# Mutating an antibody Fv against MoaD

The target is molybdenum cofactor biosynthesis protein MoaD from Actinomycetes.

Target sequence: MSLTINYYAAAKASVGQDSQELDFEALPRDGDGRVTRGAVENALIAAHPTAPAGEQPLAEVLERCSFLLDGQACPEPETEIPDGSALDVLPPFAGG

Starting Fv, with VH and VL each numbered sequentially: VH: QVQLVQSGAEVKKPGASVKVSCKASGYTDTLYLMHWVRQAPGQGLEWMGYIIPEIDLIKYNEKFRGKATMTSDTSASTAYMELSSLRSDDTAVYYCARSDLNERPMDYWGQGTTVTVSS VL: DIVMTQSPSTLSASVGDRVTITCKASQDISNYLAWYQQKPGKAPKLLISDAKTLESGVPSRFSGSGSGTEFTLTISSLQPDDFATYFCQQDYRLPYTFGQGTKLEIK

Folding the sequences together gives this model.
């Protein structure tokens, strides 16, 4: 199945799109065979190495982001991401 | 200090609607979830859903989808919940409550708004 | 939905007593459990987050324990201000759900 990523605010600007699908089967696993939020973040950075002109790189934006996993707070990068779930990427609110 | 102040008590007839407001004040410089929780007379607490006002992201408890509509006005620091097609079993106290986006528990609560639906 | 079941529904106790309230989840919720206190006519007040973490300003006589499916709230020496209704709440999965409440009454 796929993992749905929804981008907001500065994260949307850094990627240039509202959302994307990741192939869940292609994501790296940890030592327990789980896909973590951190692994997903790294996959997103690899998919979006260069921001549009005038925007911050996604890697920098993600350092400041909060995440919702199927509507739930997901504060730890070690959190397991289930197949078929949705991850909301929410930068801190900032003027501008 | 975050403070949540809700609109006053409402008495409505069946079939009407009501819109409850929740104004946030104090230090609030991060994204937050504004939850709505109901408590029928003599009953426990029931989570209705939340809104993240700055980005208008809304999650409903499916039990209340279609009954409740959550909105916000970020320029007024105010969240709203509208209940439609009121019935007598919608009689309850309705609370707004806030949680930090990175911390799950609801640490700040409004004083509650009593909605009474009677013929 | 995850069902949260509290026991007892009502508890009578005296000032100075140690009291324990239990909360069972219908599935494993790890430590994603909060405890709230509610006095008549007032909004709930958060006491404990993440099953065991005491919130700022909450007296140290309150403590939480448990993980997985069984959780407890303990008041080590009951004070007059502690007579209230207590609710557990899981924040593991939407929709969030509360236990039915435990009313703590003066004996």
């Amino acid at each position: 199945m796929s993992l749905t990523i929804n981008y907001y605010a500065a994260a949307k600007a850094s990627v240039g799109q509202d959302s994307q699908e990741l192939d869940f089967e292609a994501l790296p696993r940890d030592g327990d065979g789980r896909v973590t939020r951190g692994a997903v973040e790294n996959a997103l950075i690899a998919a979006h190495p260069t921001a549009p002109a005038g925007e911050q790189p996604l890697a920098e934006v993600l350092e400041r982001c909060s995440f919702l996993l199927d509507g739930q707070a997901c504060p730890e990068p070690e959190t397991e991401i289930p197949d078929g779930s949705a991850l909301d990427v929410l930068p801190p609110f900032a003027g501008g | 200090q975050v403070q949540l102040v809700q609109s006053g008590a409402e008495v409505k007839k069946p079939g009407a609607s009501v819109k409850v407001s929740c104004k946030a004040s104090g230090y609030t410089d991060t994204l937050y979830l504004m939850h709505w929780v109901r408590q029928a007379p003599g009953q426990g607490l029931e989570w209705m859903g939340y809104i993240i006002p700055e980005i208008d992201l809304i999650k409903y408890n499916e039990k209340f989808r279609g009954k409740a509509t959550m909105t916000s006005d970020t320029s007024a620091s105010t969240a709203y919940m509208e209940l439609s097609s009121l019935r007598s079993d919608d009689t309850a106290v309705y609370y707004c409550a806030r949680s930090d986006l990175n911390e799950r528990p609801m640490d700040y609560w409004g004083q509650g708004t009593t909605v009474t639906v009677s013929s | 939905d995850i069902v949260m079941t509290q026991s007892p529904s009502t508890l009578s106790a005296s000032v100075g007593d140690r009291v324990t309230i239990t909360c069972k989840a219908s599935q494993d919720i790890s430590n994603y459990l909060a405890w709230y206190q509610q006095k008549p006519g007032k909004a709930p007040k958060l006491l404990i987050s993440d099953a065991k973490t005491l919130e700022s300003g909450v007296p140290s006589r309150f403590s939480g324990s448990g993980s997985g499916t069984e959780f407890t709230l303990t008041i080590s020496s009951l004070q007059p201000d502690d007579f209230a209704t207590y609710f557990c709440q899981q924040d593991y999965r939407l929709p969030y759900t509360f236990g039915q409440g435990t009313k703590l009454e003066i004996k």

All structures and binding effects here are computed predictions, not measurements.

## Step 1: VH L31F

VH L31, in CDR-H1, rests against target L90 and F93 and is changed to phenylalanine. Per the run, L31F appears to be neutral for predicted binding.

The ring keeps both partners and also reaches target P91 and P92, but the wider footprint brings no evident benefit. The starting design remains the incumbent.

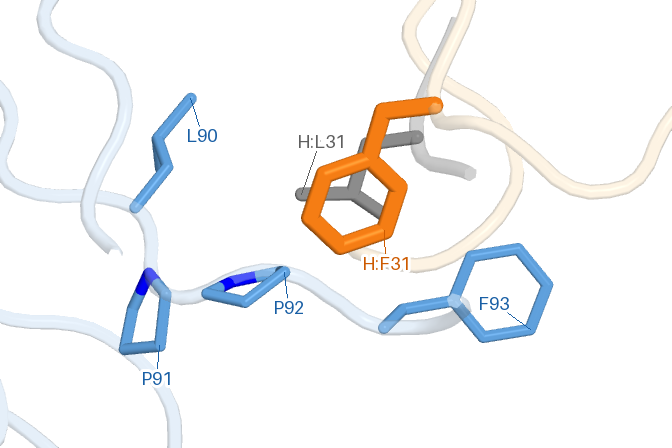
VH L31F beside target L90, P91, P92 and F93, with the old side chain gray, the new one orange and target residues blue. Only one of the repeated predictions is pictured each time, with dashes for its possible hydrogen bonds; the text follows the consensus of the predictions, so the two can differ.

## Step 2: VH E54I/L57Y

Both positions lie in CDR-H2, where E54 contacts target F93 and L57 sits against target Y8, L68 and D88. Set against the incumbent, the variant is predicted to bind more weakly.

Its placement on the target is uncertain, so contacts cannot explain the loss or assign it to either mutation. Both are dropped.

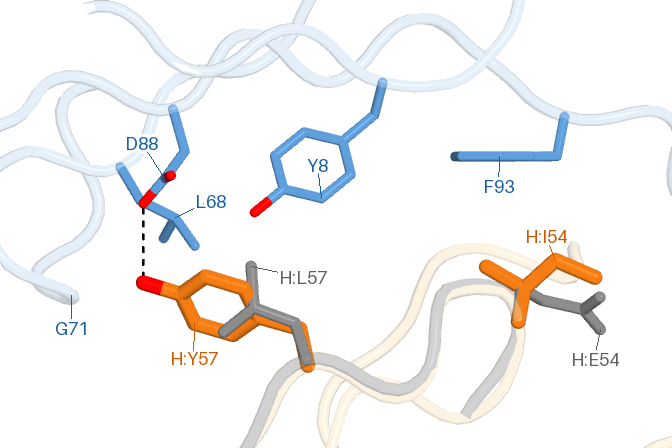
VH L57Y and E54I with target Y8, L68, G71, D88 and F93.

## Step 3: VH L31G/I55V

Two hydrophobic residues shrink: L31, which touches target L90 and F93, and CDR-H2 I55, which touches target Y8 and L90. Basically, the pair pushes predicted binding sharply upward.

G31 only grazes target F93, while V55 meets target Y8 and F93. Farther away, VH Y50 settles against target G71, and VH R104 gains contact with target Q72 and a hydrogen bond to the target A73 backbone. Less bulk may let the Fv seat differently, though neither mutation can be credited alone. This variant becomes the incumbent.

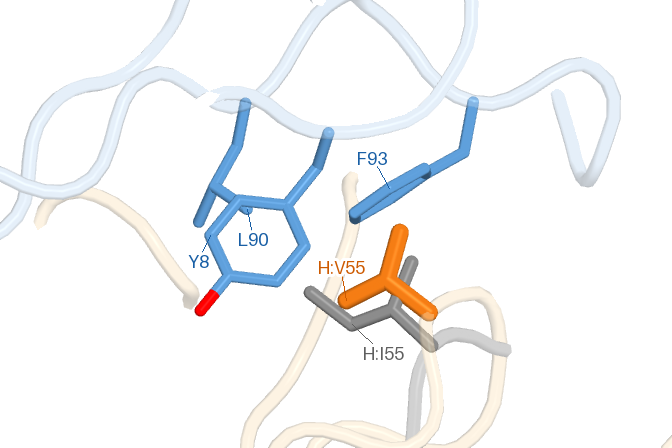
VH I55V with target Y8, L90 and F93.

## Step 4: VH D29Y and VL Y96W

VH D29, in CDR-H1, brushes target G95 and G96. VL Y96, in CDR-L3, lies against target Q72 and hydrogen-bonds to it. With both replaced, modelled engagement of the target wanes.

VH Y29 finds no lasting partner, and VL W96 keeps only the hydrogen bond. VH K59 gains contact with target G71 and a salt bridge to target D88. However, VH N102 loses its hydrogen bond to target S66, and VH Y50 and R104 lose packing, which may outweigh that gain. The incumbent stands.

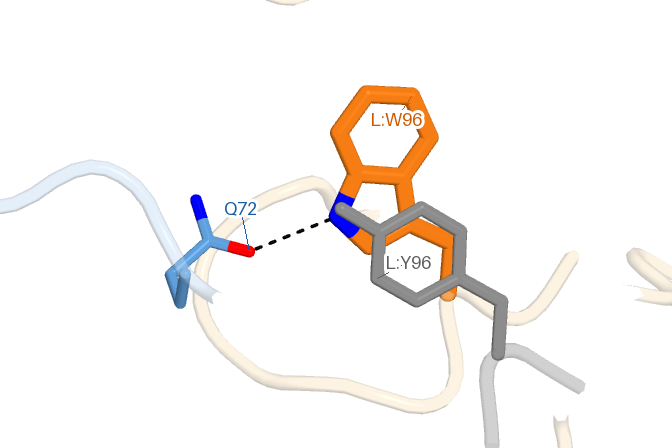
VL Y96W with target Q72.

## Step 5: VH L101I

In the incumbent, L101 of CDR-H3 contacts target S66, L68, L90 and F93. The prediction for L101I: a better binder.

I101 retains only target S66 and L90. Isoleucine is the same size as leucine but branches nearer the backbone, so it may fit these strands better or steady the loop. The narrower set of contacts does not itself explain the gain. L101I is carried forward.

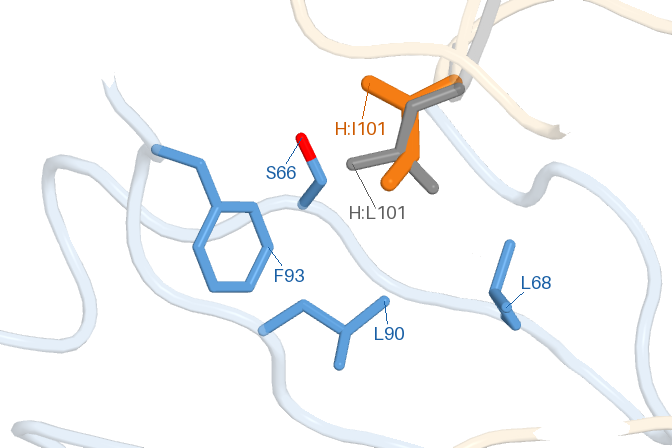
VH L101I with target S66, L68, L90 and F93.

## Step 6: VH G26S/D29H/I52L/N102Y

In CDR-H1, G26 has no stable target contact and D29 grazes target G95. CDR-H2 I52 lightly touches target L68, L90 and F93, and CDR-H3 N102 hydrogen-bonds to target S66. Per the run, these mutations appear to compromise predicted binding severely.

S26 and H29 hold no contact, and L52 leans on target L90. Y102 spreads over target S66, A73, C74 and P75, bonding to the target F67 backbone instead of S66. VH T30 and K59 gain contacts, but VH I101 loses target S66 and L90, and VH R104 loses target Q72. The bulky tyrosine may displace its loop neighbours, although it is not tested alone. Nothing is kept.

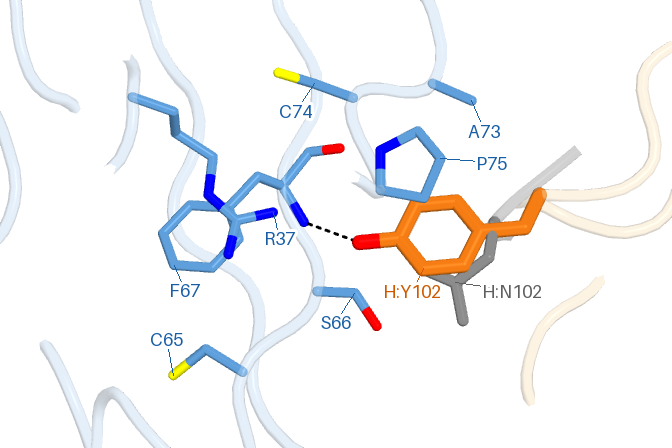
VH N102Y with target R37, C65, S66, F67, A73, C74 and P75.

## Step 7: VH E54T/E103T/R104Y and VL Y92H

VH E54 contacts target F93, and VH E103 skims target A73. Its CDR-H3 neighbour R104 lies against target Q72 and hydrogen-bonds to the A73 backbone, while VL Y92 in CDR-L3 makes a backbone hydrogen bond to Q72. So, versus the incumbent, the variant is expected to bind far more weakly.

The threonines keep their predecessors' contacts, but VH Y104 disengages and VL H92 only brushes target Q72. VL L94 and VH Y50 lose packing on target Q72 and G71, respectively. A loosened hold on this target loop is the likely cause, and the variant is discarded.

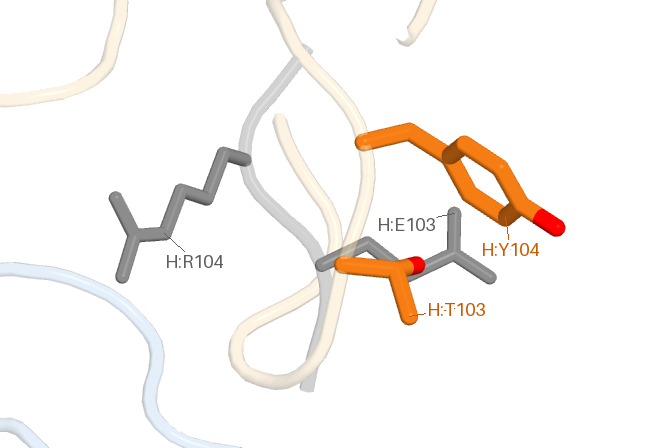
VH R104Y and E103T, with the old binder overlaid on the new pose and no target residue near enough to draw.

## Step 8: VL N31K

VL N31, in CDR-L1, has no persistent contact with the target. Basically, N31K moves predicted binding neither up nor down.

The lysine finds no partner either, so its charge is probably too remote to matter. The incumbent keeps asparagine.

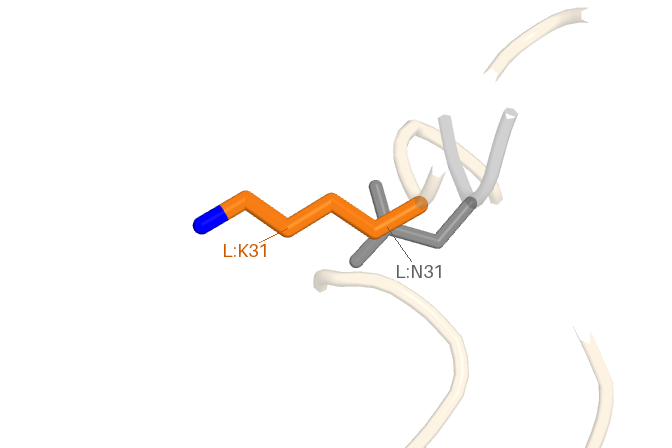
VL N31K, with no target residue near enough to draw.

## Step 9: VH T28N/E54L/D56Y/N102I

CDR-H1 T28 grazes target G95, E54 rests on target F93, CDR-H2 D56 has no regular partner, and N102 hydrogen-bonds to target S66. Computed engagement by this variant wanes steeply.

N28 brushes target A94 and L54 meets target P91 and F93, while Y56 and I102 make no lasting contact. VH V55 shifts from target F93 to P91, and VH I101 from target L90 to L68. VH Y50 loses packing, though VH K59 pairs with target D88. Isoleucine's side chain cannot hydrogen-bond to S66, which plausibly contributes to the loss. The incumbent stays.

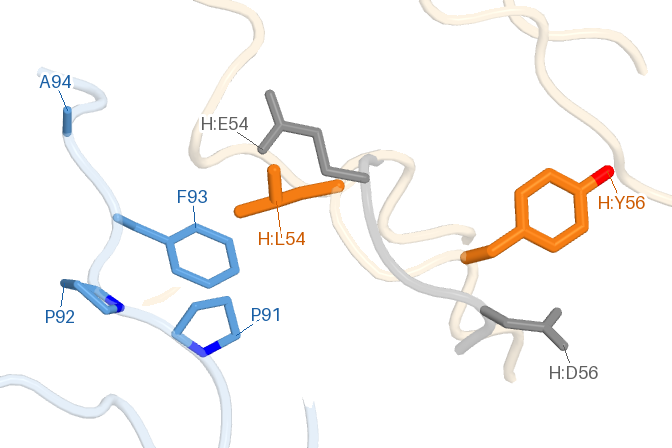
VH E54L and D56Y with target P91, P92, F93 and A94.

## Step 10: VL D91N

VL D91, in CDR-L3, is in marginal contact with target Q72. The prediction for D91N: no change in binding.

N91 touches Q72 just as lightly, suggesting that the negative charge matters little here. The mutation is not adopted in this step.

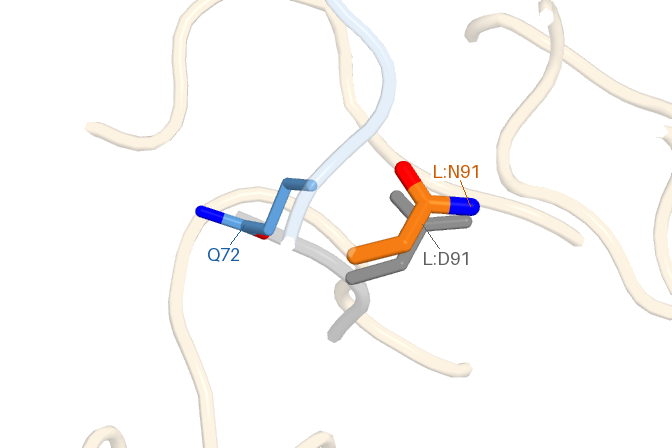
VL D91N with target Q72.

## Step 11: VH N102F/E103S

N102 supplies the hydrogen bond to target S66, and E103 skims target A73. Per the run, N102F/E103S appears to compromise predicted binding heavily.

F102 presses on S66 without bonding, and S103 has no stable contact. VH I101 loses target S66 and L90, and VH Y50 loses packing on target G71. Gains between VH L57 and target L68, and VH K59 and target D88, do not compensate. As in step 6, a ring at VH 102 accompanies the loss of I101's contacts, which suggests crowding. Both mutations are dropped.

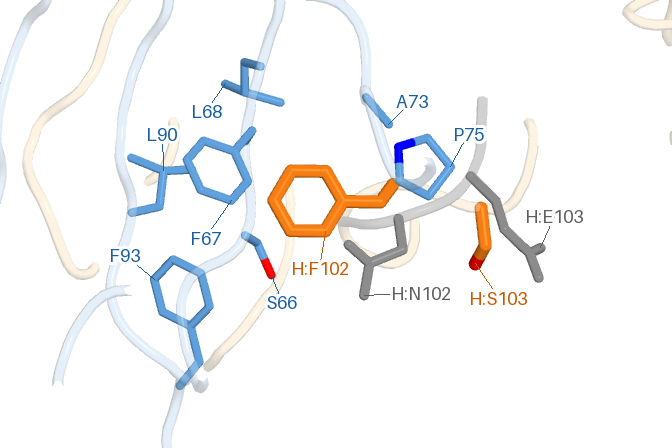
VH N102F and E103S with target S66, F67, L68, A73, P75, L90 and F93.

## Step 12: VH D100L/N102D and VL D91N/Y96S

In CDR-H3, D100 has no settled target contact and N102 bonds to target S66. VL D91 grazes target Q72, and VL Y96 lies against it. So, versus the incumbent, the variant is predicted to bind tighter.

VH D102 keeps the S66 hydrogen bond, while VH L100 and VL S96 hold no contact. VL N91 takes over from VL Y92 in making a backbone hydrogen bond to target Q72, and VH R104 adds packing on target A73. Aspartate is about the size of asparagine and may accept a stronger bond from the serine hydroxyl, but its share is not isolated. All four mutations enter the incumbent.

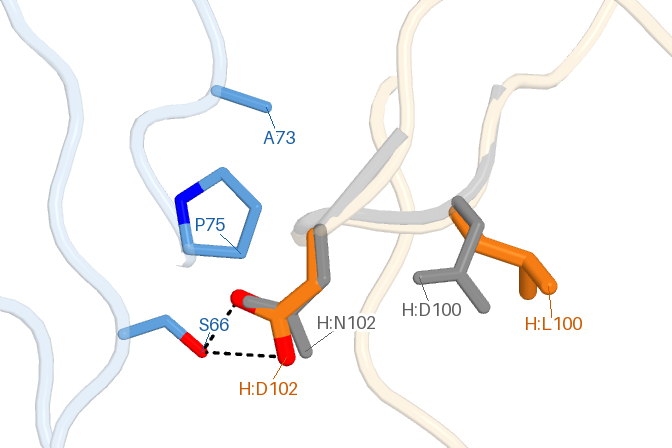
VH N102D and D100L with target S66, A73 and P75.

## Step 13: VH G31L/L57I/I101M/R104P

G31 brushes target F93, L57 contacts target Y8 and D88, and I101 contacts target S66 and L90. R104 lies along target Q72 and A73, bonding to the A73 backbone. Basically, the set pushes modelled binding downward.

L31 meets target L90 and F93, I57 meets target Y8 and L68, and M101 meets target S66 and L68. P104 touches target A73 and P75 but cannot donate a hydrogen bond. That missing bond and the replacement of I101 are both plausible costs, amid several shifts in other contacts. The incumbent is unchanged.

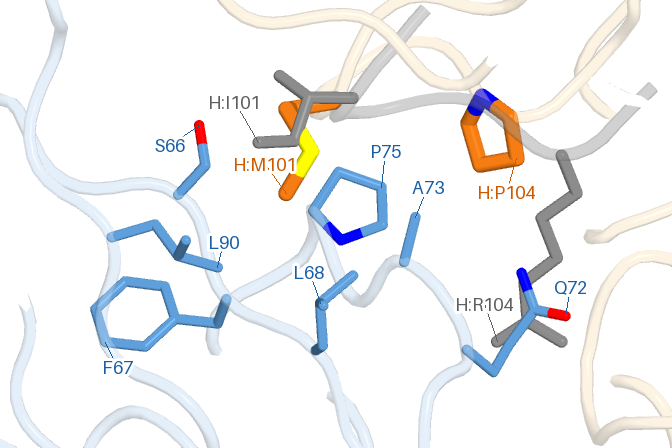
VH I101M and R104P with target S66, F67, L68, Q72, A73, P75 and L90.

## Step 14: VH Y50H/D102A

CDR-H2 Y50 hydrogen-bonds to the backbone of target G71, and D102 bonds to target S66. Predicted engagement by the variant falls away sharply.

H50 only grazes G71, and A102 only grazes target S66 and P75. Histidine is probably too short to stand in for tyrosine, and alanine has no polar side chain. The two lost bonds likely explain the drop, in unknown shares, and VH R104 also loses contact with target Q72. Neither mutation is kept.

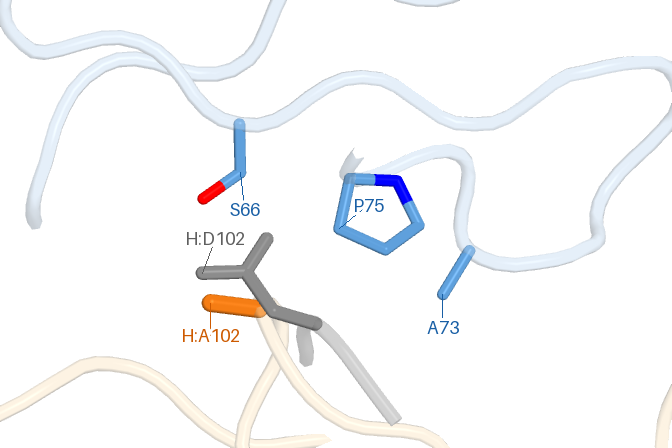
VH D102A with target S66, A73 and P75.

## Step 15: VH I52F/R104Y

I52 now rests on target F93, while R104 contacts target Q72 and A73 and bonds to the latter's backbone. The prediction for I52F/R104Y: a much worse binder.

F52 reaches target L90 and F93, but Y104 retains only packing on A73. VH L57 loses target D88, and VH I101 trades target S66 for L68. Together with step 7, this suggests that a rigid ring cannot replace arginine's flexible reach and hydrogen-bond donors, though R104Y is isolated in neither. The incumbent holds.

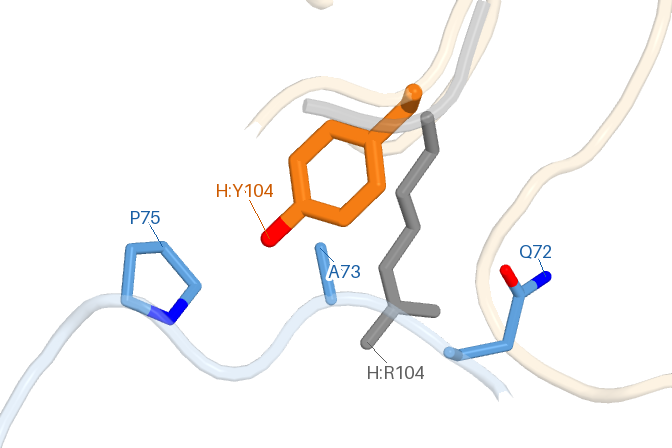
VH R104Y with target Q72, A73 and P75.

## Step 16: VH G31L and VL S30D/Y92D/R93V

VH G31 skims target F93. VL S30 in CDR-L1 has no stable contact, and VL Y92 and R93 lightly touch target Q72. Per the run, the combination appears neutral for predicted binding.

VH L31 brushes target L90, P91 and F93, and the VL positions remain as peripheral as before. VH V55, I101 and D102 gain contacts with target L90, L68 and P75, respectively, without net benefit. Unless opposing effects cancel, glycine at VH 31 is not essential in this background. The variant is set aside.

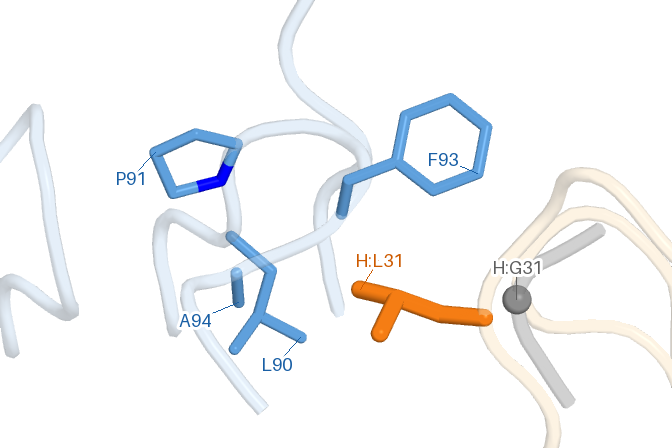
VH G31L with target L90, P91, F93 and A94.

## Step 17: VH I52L

I52, which sits against target F93, becomes its isomer leucine. So, variant versus incumbent: they are predicted to bind about the same.

L52 contacts target L90 instead, apparently an even exchange of hydrophobic partners. This makes I52L a less likely cause of the loss in step 6. The incumbent keeps I52.

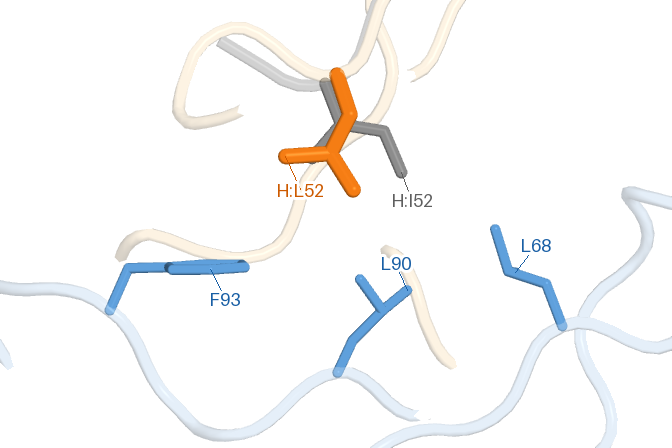
VH I52L with target L68, L90 and F93.

## Step 18: VH V55I/L100D

Both mutations restore starting residues. V55 contacts target Y8 and F93, and L100 has no lasting target contact. Basically, the pair leaves computed binding where it is.

I55 keeps the same partners and D100 stays unengaged, so both positions seem tolerant. That hints that the gain in step 12 owes little to VH D100L, and it leaves the gain in step 3 without a single clear source. The incumbent is retained.

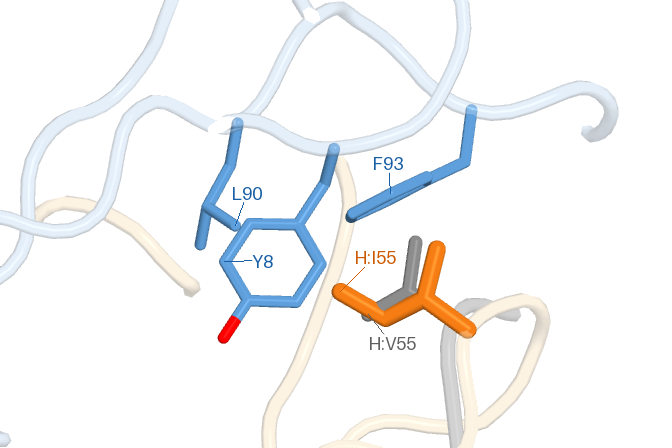
VH V55I with target Y8, L90 and F93.

## The final design and what the target wants

The best design is the incumbent from step 12, carrying VH L31G/I55V/D100L/L101I/N102D and VL D91N/Y96S. It is predicted to bind far better than the start, with a confidently modelled interface.

Final sequence: VH: QVQLVQSGAEVKKPGASVKVSCKASGYTDTGYLMHWVRQAPGQGLEWMGYIIPEVDLIKYNEKFRGKATMTSDTSASTAYMELSSLRSDDTAVYYCARSLIDERPMDYWGQGTTVTVSS VL: DIVMTQSPSTLSASVGDRVTITCKASQDISNYLAWYQQKPGKAPKLLISDAKTLESGVPSRFSGSGSGTEFTLTISSLQPDDFATYFCQQNYRLPSTFGQGTKLEIK

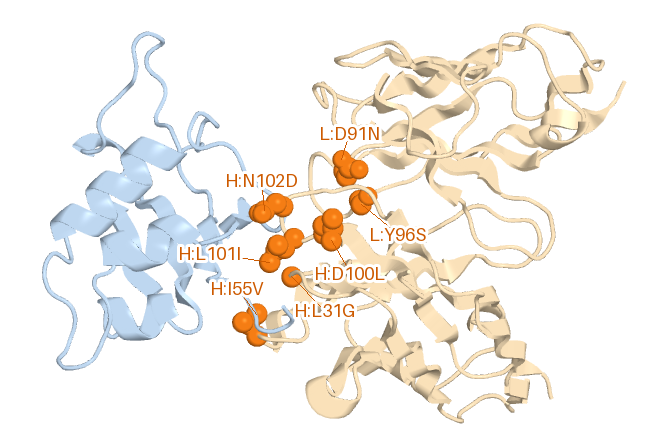
The whole final complex, with the target pale blue, the binder pale orange and side chains that differ from the start as orange spheres.

The predictions favor a hydrogen-bonded grip on the target loop from G71 to A73. Tyrosine at VH 50 and arginine at VH 104 reach its backbone, VL N91 makes a backbone bond to target Q72, and VL L94 covers target G71 and Q72. At target S66, they favor a short polar residue at VH 102, aspartate or asparagine, beside isoleucine at VH 101. That isoleucine is the only improvement traced to a single mutation.

On target Y8, L90 and F93, the favored design places medium-sized aliphatic side chains from VH 52, 55, 57 and 101, with conservative swaps tolerated at 52 and 55. VH E54 also rests on target F93, and VH K59 forms a salt bridge with target D88.

The predictions argue against aromatic or nonpolar residues at VH 102, tyrosine or proline at VH 104, and histidine at VH 50, although each was tried only alongside other mutations. Extra bulk at VH 31 brings no predicted gain. Overall, they favor good fit and preserved hydrogen bonds over simply touching more of the target.